Biochemist: Our target is FliS from Gammaproteobacteria, the flagellar secretion chaperone that holds flagellin subunits until export. The chain shown may be one domain of it. The binder is a 69-residue minibinder.

Target sequence: MNLALKKQFIKQYSDNYVETAVSEATPHKLVEMLYDAATRNIKLAKVFIQQGNNEKKSEHINKALAIINALRAGVDMDKGGEVAGNLFDLYDYCYRRLFEASLKNDTEVLDEILSHITSVSEAWKDMPENYRRASKAQIDQMSA

Starting binder: MSRRESDSYDDLVDLIAEFYEERKDSDFLSDFYEEFRDRASSSGIKTPADLVKEIKKDIYEFIAKKEAE

Co-folded model of the target and the binder:
Amino acid sequence: MNLALKKQFIKQYSDNYVETAVSEATPHKLVEMLYDAATRNIKLAKVFIQQGNNEKKSEHINKALAIINALRAGVDMDKGGEVAGNLFDLYDYCYRRLFEASLKNDTEVLDEILSHITSVSEAWKDMPENYRRASKAQIDQMSA
Amino acid sequence: MSRRESDSYDDLVDLIAEFYEERKDSDFLSDFYEEFRDRASSSGIKTPADLVKEIKKDIYEFIAKKEAE
Repeated sequence: MNLALKKQFIKQYSDNYVETAVSEATPHKLVEMLYDAATRNIKLAKVFIQQGNNEKKSEHINKALAIINALRAGVDMDKGGEVAGNLFDLYDYCYRRLFEASLKNDTEVLDEILSHITSVSEAWKDMPENYRRASKAQIDQMSA
Repeated sequence: MSRRESDSYDDLVDLIAEFYEERKDSDFLSDFYEEFRDRASSSGIKTPADLVKEIKKDIYEFIAKKEAE
């Protein structure tokens, strides 16, 4: 079984509800889910720092770092201007500080990063999903 | 909560990141970024709090513009 076919089978046999939500997710929803995943991992890392569990702390920090890197890599610097630059710089700051906080088990820095991601996520979630669908519905209504 | 649930969540996060990489060049995200293409940022070093404030302002300006259209 080749790698591509194996990858397809793994996706089919994963948690069906969760994989269906991800496979059908809009780009807006995917960004929202990445913010949620980053904050969840940082919160878990804080818990494991408090428990003295460096192995589990490092696992969740590494996942959060990967998520922030995916967000940063997805910023369209060629098409964007002000907002692209600010997002890139924020993600870059969060990445560097998260790495530093993990080395020092500095939960105050983790709280700062959580605050930044949460604040941006709240604004992102205020984008109405119906806005994109209302645009399609408006076109259909005008055609009728 | 078992370690199996934690491993399953980690696989999910990887999957989300894969689909995001696949779909980041969408019409929606292009429209969002292009809205601010011609707006120059002020020069100088911005604090992380300034970055958050400006990002939020731009998101809400985008929402307000789309609601007015």

What does the site look like?

Structural biologist: It is mostly helical, with greasy patches edged by charge. In the starting model, binder helix 1 lies along the target's V18, V22, L30, L34 and A70. Helix 2 reaches the target's V83, W124 and M127, and helix 3 covers its N86, L90, V120 and A123. The structures and the direction of every binding change here are computed predictions, not confirmed by measurement.

Biochemist: The first round is F28N/F32Y/R37E, two positions in helix 2 and one in the loop after it. How does it fare?

Structural biologist: It is predicted to be strongly deleterious, so the starting design remains the current lead. F28 sits against the target's H28, W124 and M127, F32 against its V83, W124 and M127, and R37 against its K79. The variant has no reliably modelled pose, so its new contacts can't be read. A likely factor is that N28 and Y32 bring polar groups into a greasy pocket, though the three mutations aren't separated.

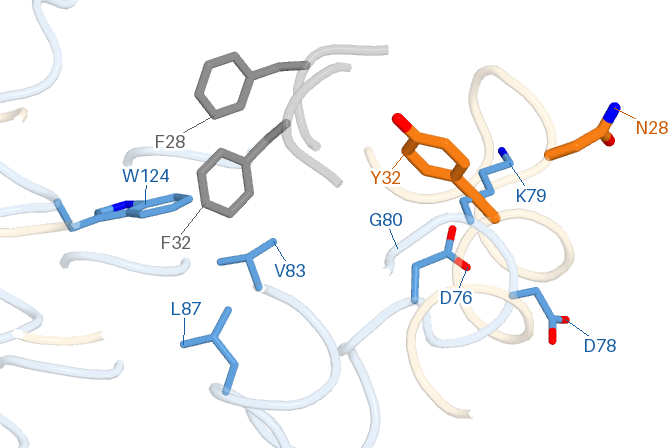
F28N and F32Y laid onto the earlier design's pose, with old side chains gray, new ones orange, and target residues including V83 and W124 blue. Throughout, dashed lines are the polar contacts of just the one model drawn; the text follows the consensus of the predictions, so the two can differ.

Biochemist: Next is S26T/D27S, where the loop meets the start of helix 2.

Structural biologist: This pair is predicted to be deleterious, and the lead stays put. S26 rests against the target's P27, and T26 has no lasting contact there. D27 touches nothing steadily before or after. Elsewhere, binder D14 loses its salt bridge with the target's K63, and R23 and F28 each lose a contact. The contacts don't say which mutation is responsible.

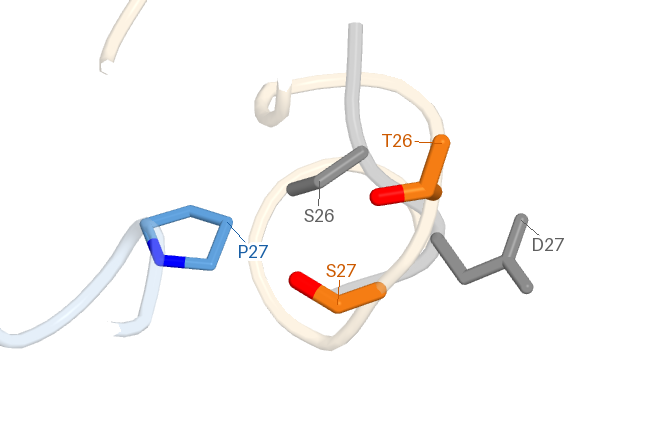
S26T and D27S beside the target's P27.

Biochemist: What about L29V/L51K/K66D, with one change in helix 2 and two in helix 3?

Structural biologist: The prediction is strongly deleterious, and the lead is unchanged. L29 lies on the target's P27 and W124, while L51 lies on its N86, D89 and L90. K66 rests against the target's Y131 and hydrogen-bonds to it through its own backbone. Again the variant can't be placed reliably. L51K probably hurts by setting a charge beside greasy L90, but the shares of the other two are unknown.

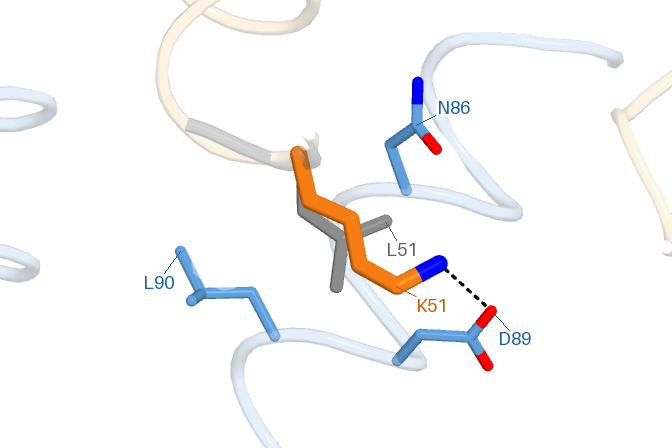
L51K near the target's N86, D89 and L90.

Biochemist: The following round is F36M/R39L/E54D: the end of helix 2, the next loop, and helix 3.

Structural biologist: Also predicted to be strongly deleterious, so nothing is carried forward. F36 covers the target's V83 and shares a backbone-to-backbone hydrogen bond with its E82. R39 forms a salt bridge with that same E82. E54 hydrogen-bonds to the target's N86, despite having E82 nearby. No dependable pose emerges for the variant. One plausible cost is R39L, since leucine cannot pair with E82's charge.

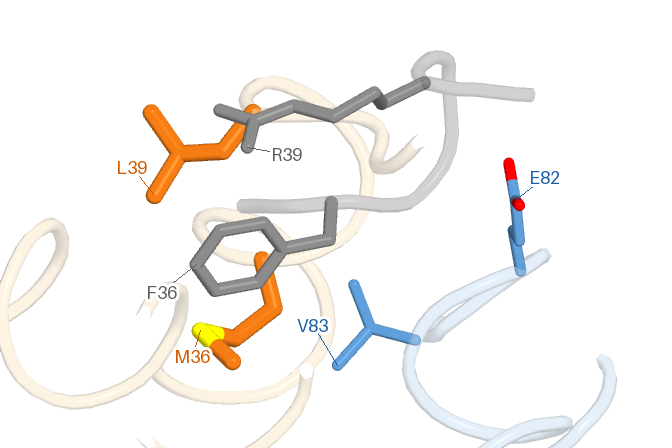
F36M and R39L near the target's E82 and V83.

Biochemist: Then A17I/R37K, in helix 1 and the loop after helix 2?

Structural biologist: That one is predicted to be beneficial, and both mutations enter the current lead. A17 only grazes the target's L34 and A70, whereas I17 sits firmly against its A66, I67 and A70. K37 keeps the positive charge but has just light contact with the target's K79, G80 and G81. The larger greasy side chain at 17 probably helps by covering more of a greasy surface, though R37K comes along untested on its own.

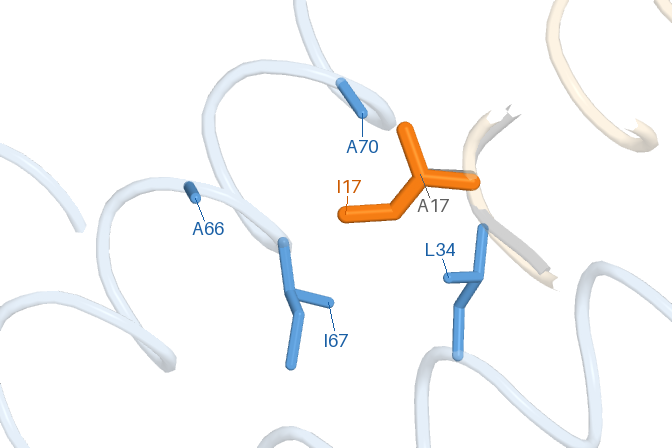
A17I beside the target's L34, A66, I67 and A70.

Biochemist: On that lead, consider D10S/S30R/D31E, one position in helix 1 and two in helix 2.

Structural biologist: Predicted to be beneficial, so all three join the lead. D10 rests against the target's K63, and S10 hydrogen-bonds to it instead. S30 lies against the target's K79, while R30 places a second positive charge near it, which should not help by itself. D31 has no steady contact, and E31 makes a slight one with the target's Y131. These contacts don't clearly explain the gain, and no single mutation can claim it.

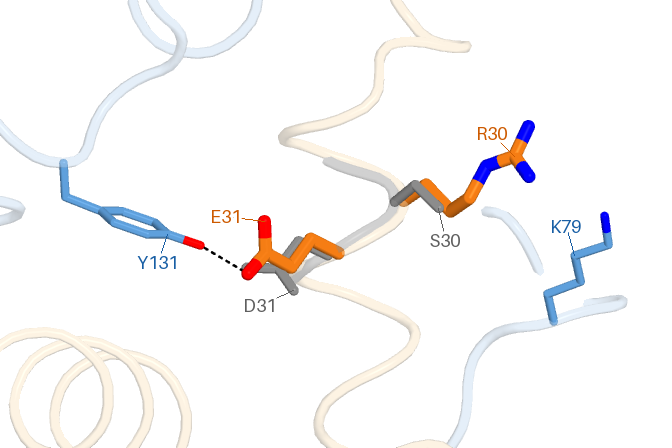
S30R and D31E near the target's K79 and Y131.

Biochemist: V13I/K65Y next, in helices 1 and 3.

Structural biologist: The pair is predicted to be deleterious, and the lead keeps V13 and K65. I13 holds the same neighbors as V13, the target's A37, K63 and I67. Neither K65 nor Y65 makes steady contact with the target. I17 even regains the target's A70, so the contacts leave this loss unexplained.

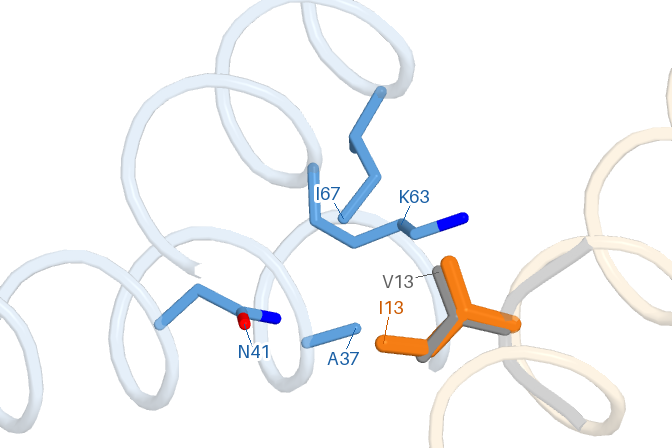
V13I near the target's A37, N41, K63 and I67.

Biochemist: How about Y20F/L29F/S41D, spread over helix 1, helix 2 and a loop?

Structural biologist: Together they are predicted to be deleterious; the lead stands. Y20 nestles among the target's L30, V31, L34, A70, L71 and G74, and F20 keeps all but L30. F29 holds L29's contacts with the target's P27 and W124 and adds V31. S41 brushes the target's N86, while D41 brushes E82, another acid. Binder F36 also loses its backbone hydrogen bond with E82, which may contribute to the loss.

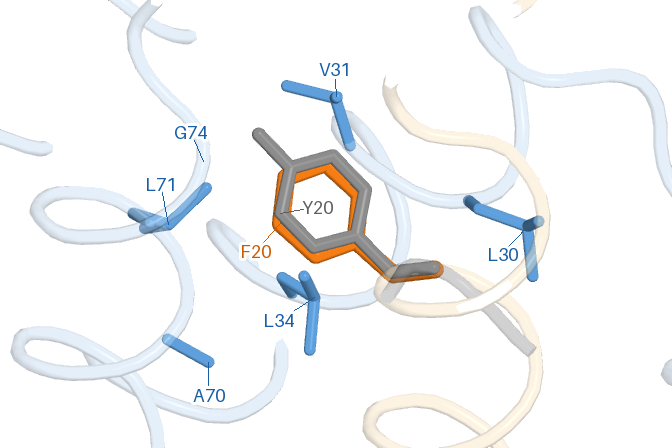
Y20F among the target's L30, V31, L34, A70, L71 and G74.

Biochemist: Now E54S/D58N, both in helix 3.

Structural biologist: This is predicted to be neutral, and the lead is retained. Both original acids sit near the target's E82. S54 keeps the hydrogen bond to the target's N86. N58 hydrogen-bonds to E82 and still touches V83. Relief of like charge may be offset by small losses elsewhere, including F62's contact with the target's Y131.

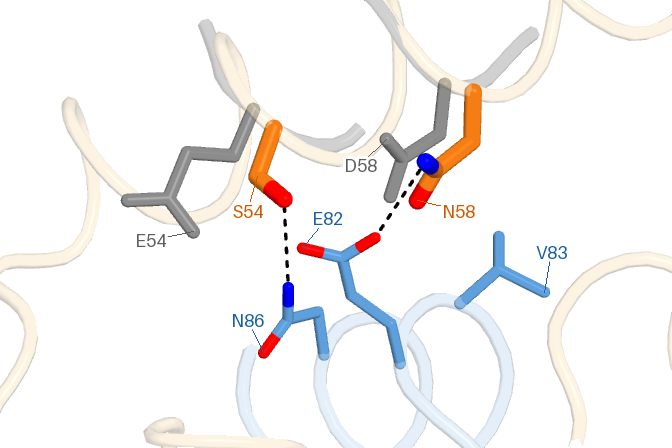
E54S and D58N near the target's E82, V83 and N86.

Biochemist: And D14L/R39H/F62M, in helix 1, a loop and helix 3?

Structural biologist: It is predicted to be strongly deleterious, leaving the lead as it is. D14 loses its salt bridge with the target's K63, and L14 finds no steady contact to replace it. R39 loses its salt bridge with the target's E82, with H39 only skimming that residue. M62 keeps F62's contacts with the target's M127 and Y131. Losing two charge pairs is the likeliest reason, though the round can't weigh them separately.

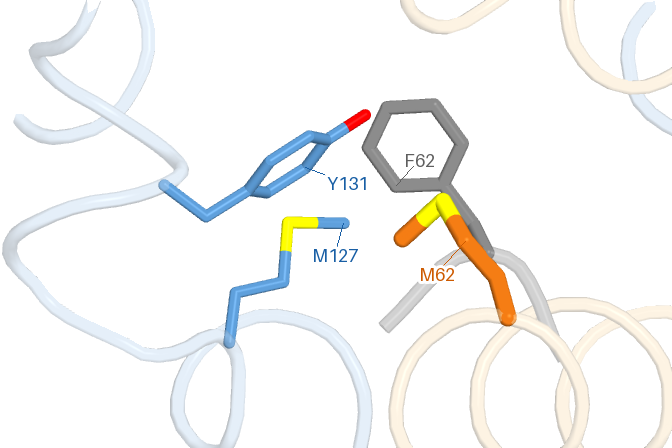
F62M beside the target's M127 and Y131.

Biochemist: What does E5A/S41D do, with both positions in loops?

Structural biologist: The prediction is neutral, so the lead doesn't change. Position 5 has no steady contact either way. D41 trades a light touch on the target's N86 for light touches on its G81, E82 and G85. With so little contact at stake, a small effect is unsurprising.

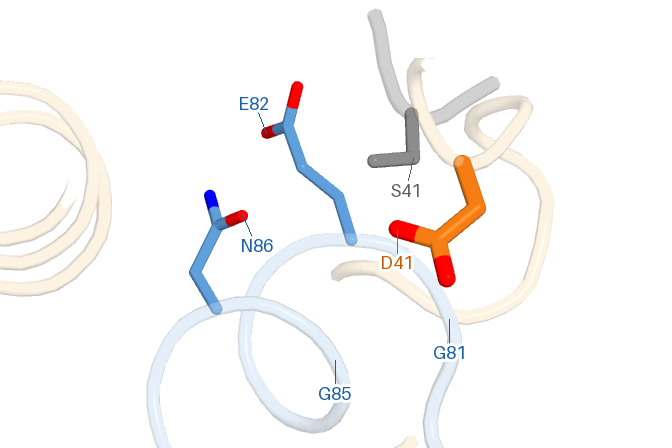
S41D near the target's G81, E82, G85 and N86.

Biochemist: E21L/E34K is next, in helices 1 and 2.

Structural biologist: Predicted to be deleterious, it leaves the lead alone. L21 settles on the target's A70, where E21 makes only slight contact. Position 34 stays at the fringe of the target's K79 with either residue. Binder Y33 also gains contacts with the target's G80 and V83. More contact alongside a worse prediction means the contacts don't account for this one.

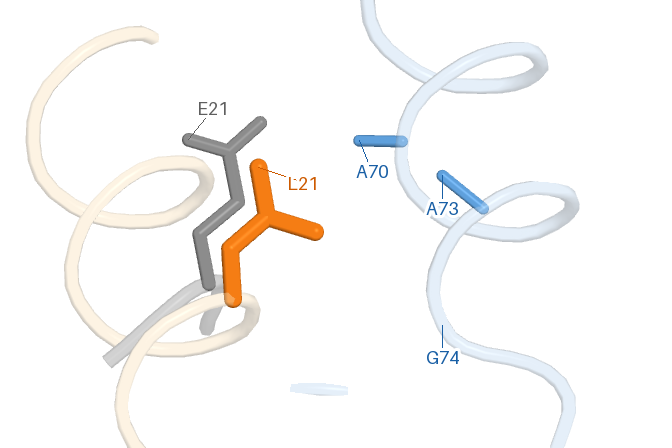
E21L near the target's A70, A73 and G74.

Biochemist: Suppose S41D is paired with D58N, in a loop and helix 3.

Structural biologist: That combination is predicted to be neutral, and the lead holds. D41 has no steady contact here. N58 hydrogen-bonds to the target's E82 and N86 and stays against V83. Binder F28 and F62 both lose the target's Y131, which may cancel what N58 gains.

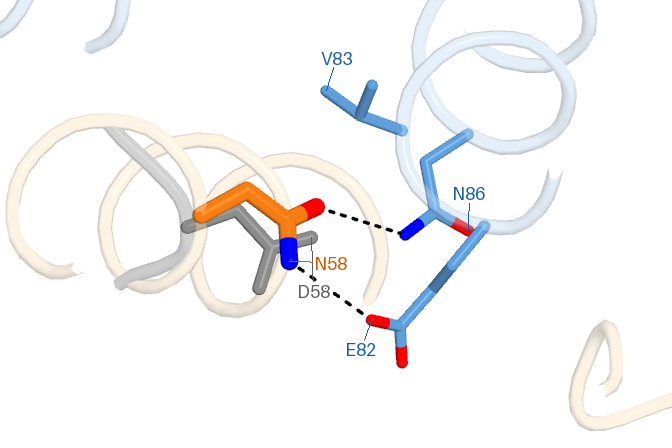
D58N near the target's E82, V83 and N86.

Biochemist: Then S26Q/E34D/F36M, from the loop before helix 2 to that helix's end.

Structural biologist: It is predicted to be strongly deleterious, so the lead remains. Q26 keeps only a weak touch on the target's P27, and D34 loses E34's slight contact with K79. M36 still covers V83 but loses the backbone hydrogen bond with the target's E82. R39's salt bridge with E82 disappears too. That loosened grip on E82 probably matters, though F36M isn't isolated.

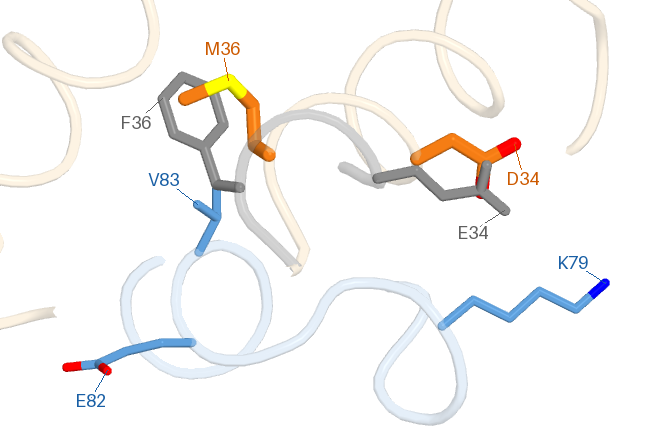
E34D and F36M near the target's K79, E82 and V83.

Biochemist: What of S8D/S26T/F36P, in helix 1, the loop and the end of helix 2?

Structural biologist: Strongly deleterious, by prediction, and the lead is kept. S8 hydrogen-bonds to the target's D15; D8 has only slight contact with its K11. T26 keeps the target's P27 this time. P36 loses both the V83 contact and the backbone hydrogen bond with E82. Proline suits helices poorly, so F36P is a reasonable suspect, but not a proven one.

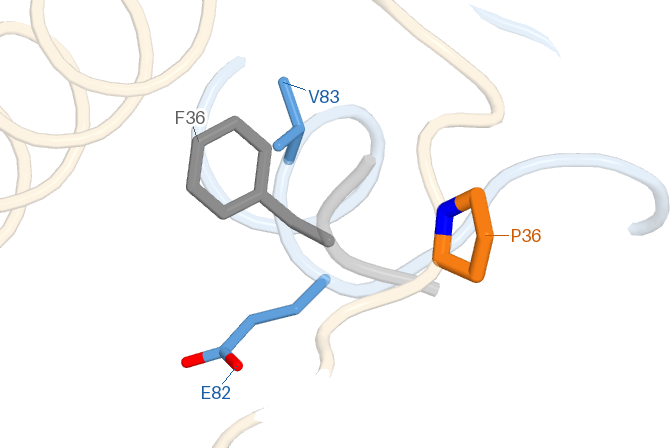
F36P near the target's E82 and V83.

Biochemist: S42N/D58N, in a loop and helix 3?

Structural biologist: Predicted to be neutral, with no change of lead. Position 42 has no steady target contact before or after. N58 again hydrogen-bonds to the target's E82 and N86, but binder E54 loses its own hydrogen bond to N86. One polar contact seems to replace another.

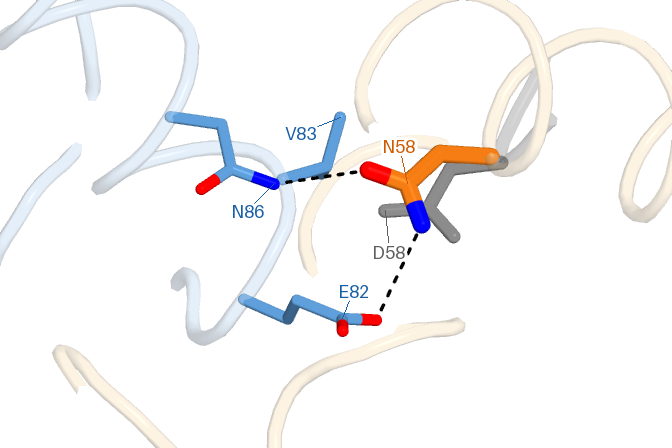
D58N near the target's E82, V83 and N86.

Biochemist: And D7Q/D27W, in the loop before helix 1 and at the start of helix 2?

Structural biologist: The pair is predicted to be deleterious and is not carried forward. D7 sits near the target's E59, an unfavorable like charge, and Q7 has no steady contact. W27 gains the target's Q138, where D27 touches nothing steadily. Those changes look harmless or helpful, so the contacts don't explain the result.

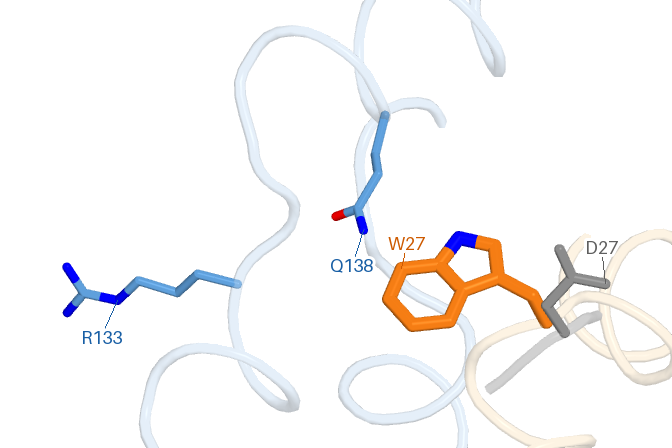
D27W near the target's R133 and Q138.

Biochemist: So which design finishes as the best?

Structural biologist: The lead carrying D10S/A17I/S30R/D31E/R37K, which is predicted to be better than the start, with a confidently modelled interface.

Final binder: MSRRESDSYSDLVDLIIEFYEERKDSDFLREFYEEFKDRASSSGIKTPADLVKEIKKDIYEFIAKKEAE

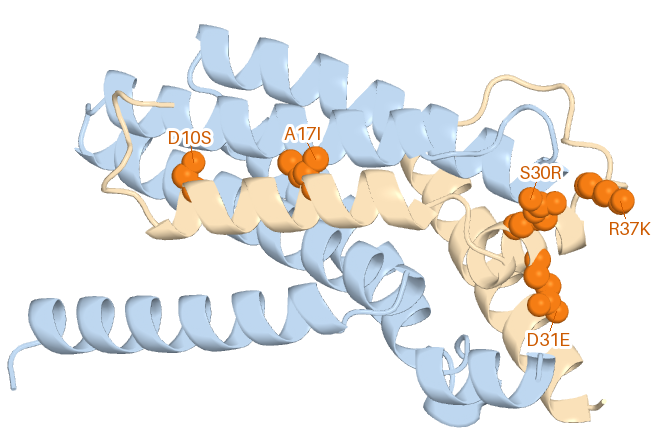
The whole final complex, target pale blue and binder pale orange, with side chains that differ from the start shown as orange spheres.

Biochemist: What does this target want from a binder, then?

Structural biologist: The predictions favor a greasy helix 1 face: L12, V13, L15, I16, I17, F19 and Y20 along the target's V18, V22, L30, L34, I67 and A70. Position 17 appears to suit a larger aliphatic side chain. Size isn't a general remedy, though, because the rounds with V13I and L29F are predicted to be worse.

In helix 2, they favor keeping F28, F32 and F36 aromatic against the target's V83, W124 and M127. Every round that alters one of these is strongly deleterious, always with other mutations present. In helix 3, L51, V52, I55 and I59 supply the greasy contacts, and a charge at 51 looks risky.

Biochemist: And the charged rim?

Structural biologist: Keep an acid at 14 for the target's K63 and an arginine at 39 for its E82. Both rounds that replace R39 fare much worse, again in company. Position 10 accepts serine near K63. Position 58 tolerates asparagine in three neutral rounds, so it offers freedom rather than a proven gain.

Avoid polar swaps in the greasy pockets and proline at 36. And don't judge a mutation by added contacts alone: E21L and D27W both gain some, in rounds predicted to be worse.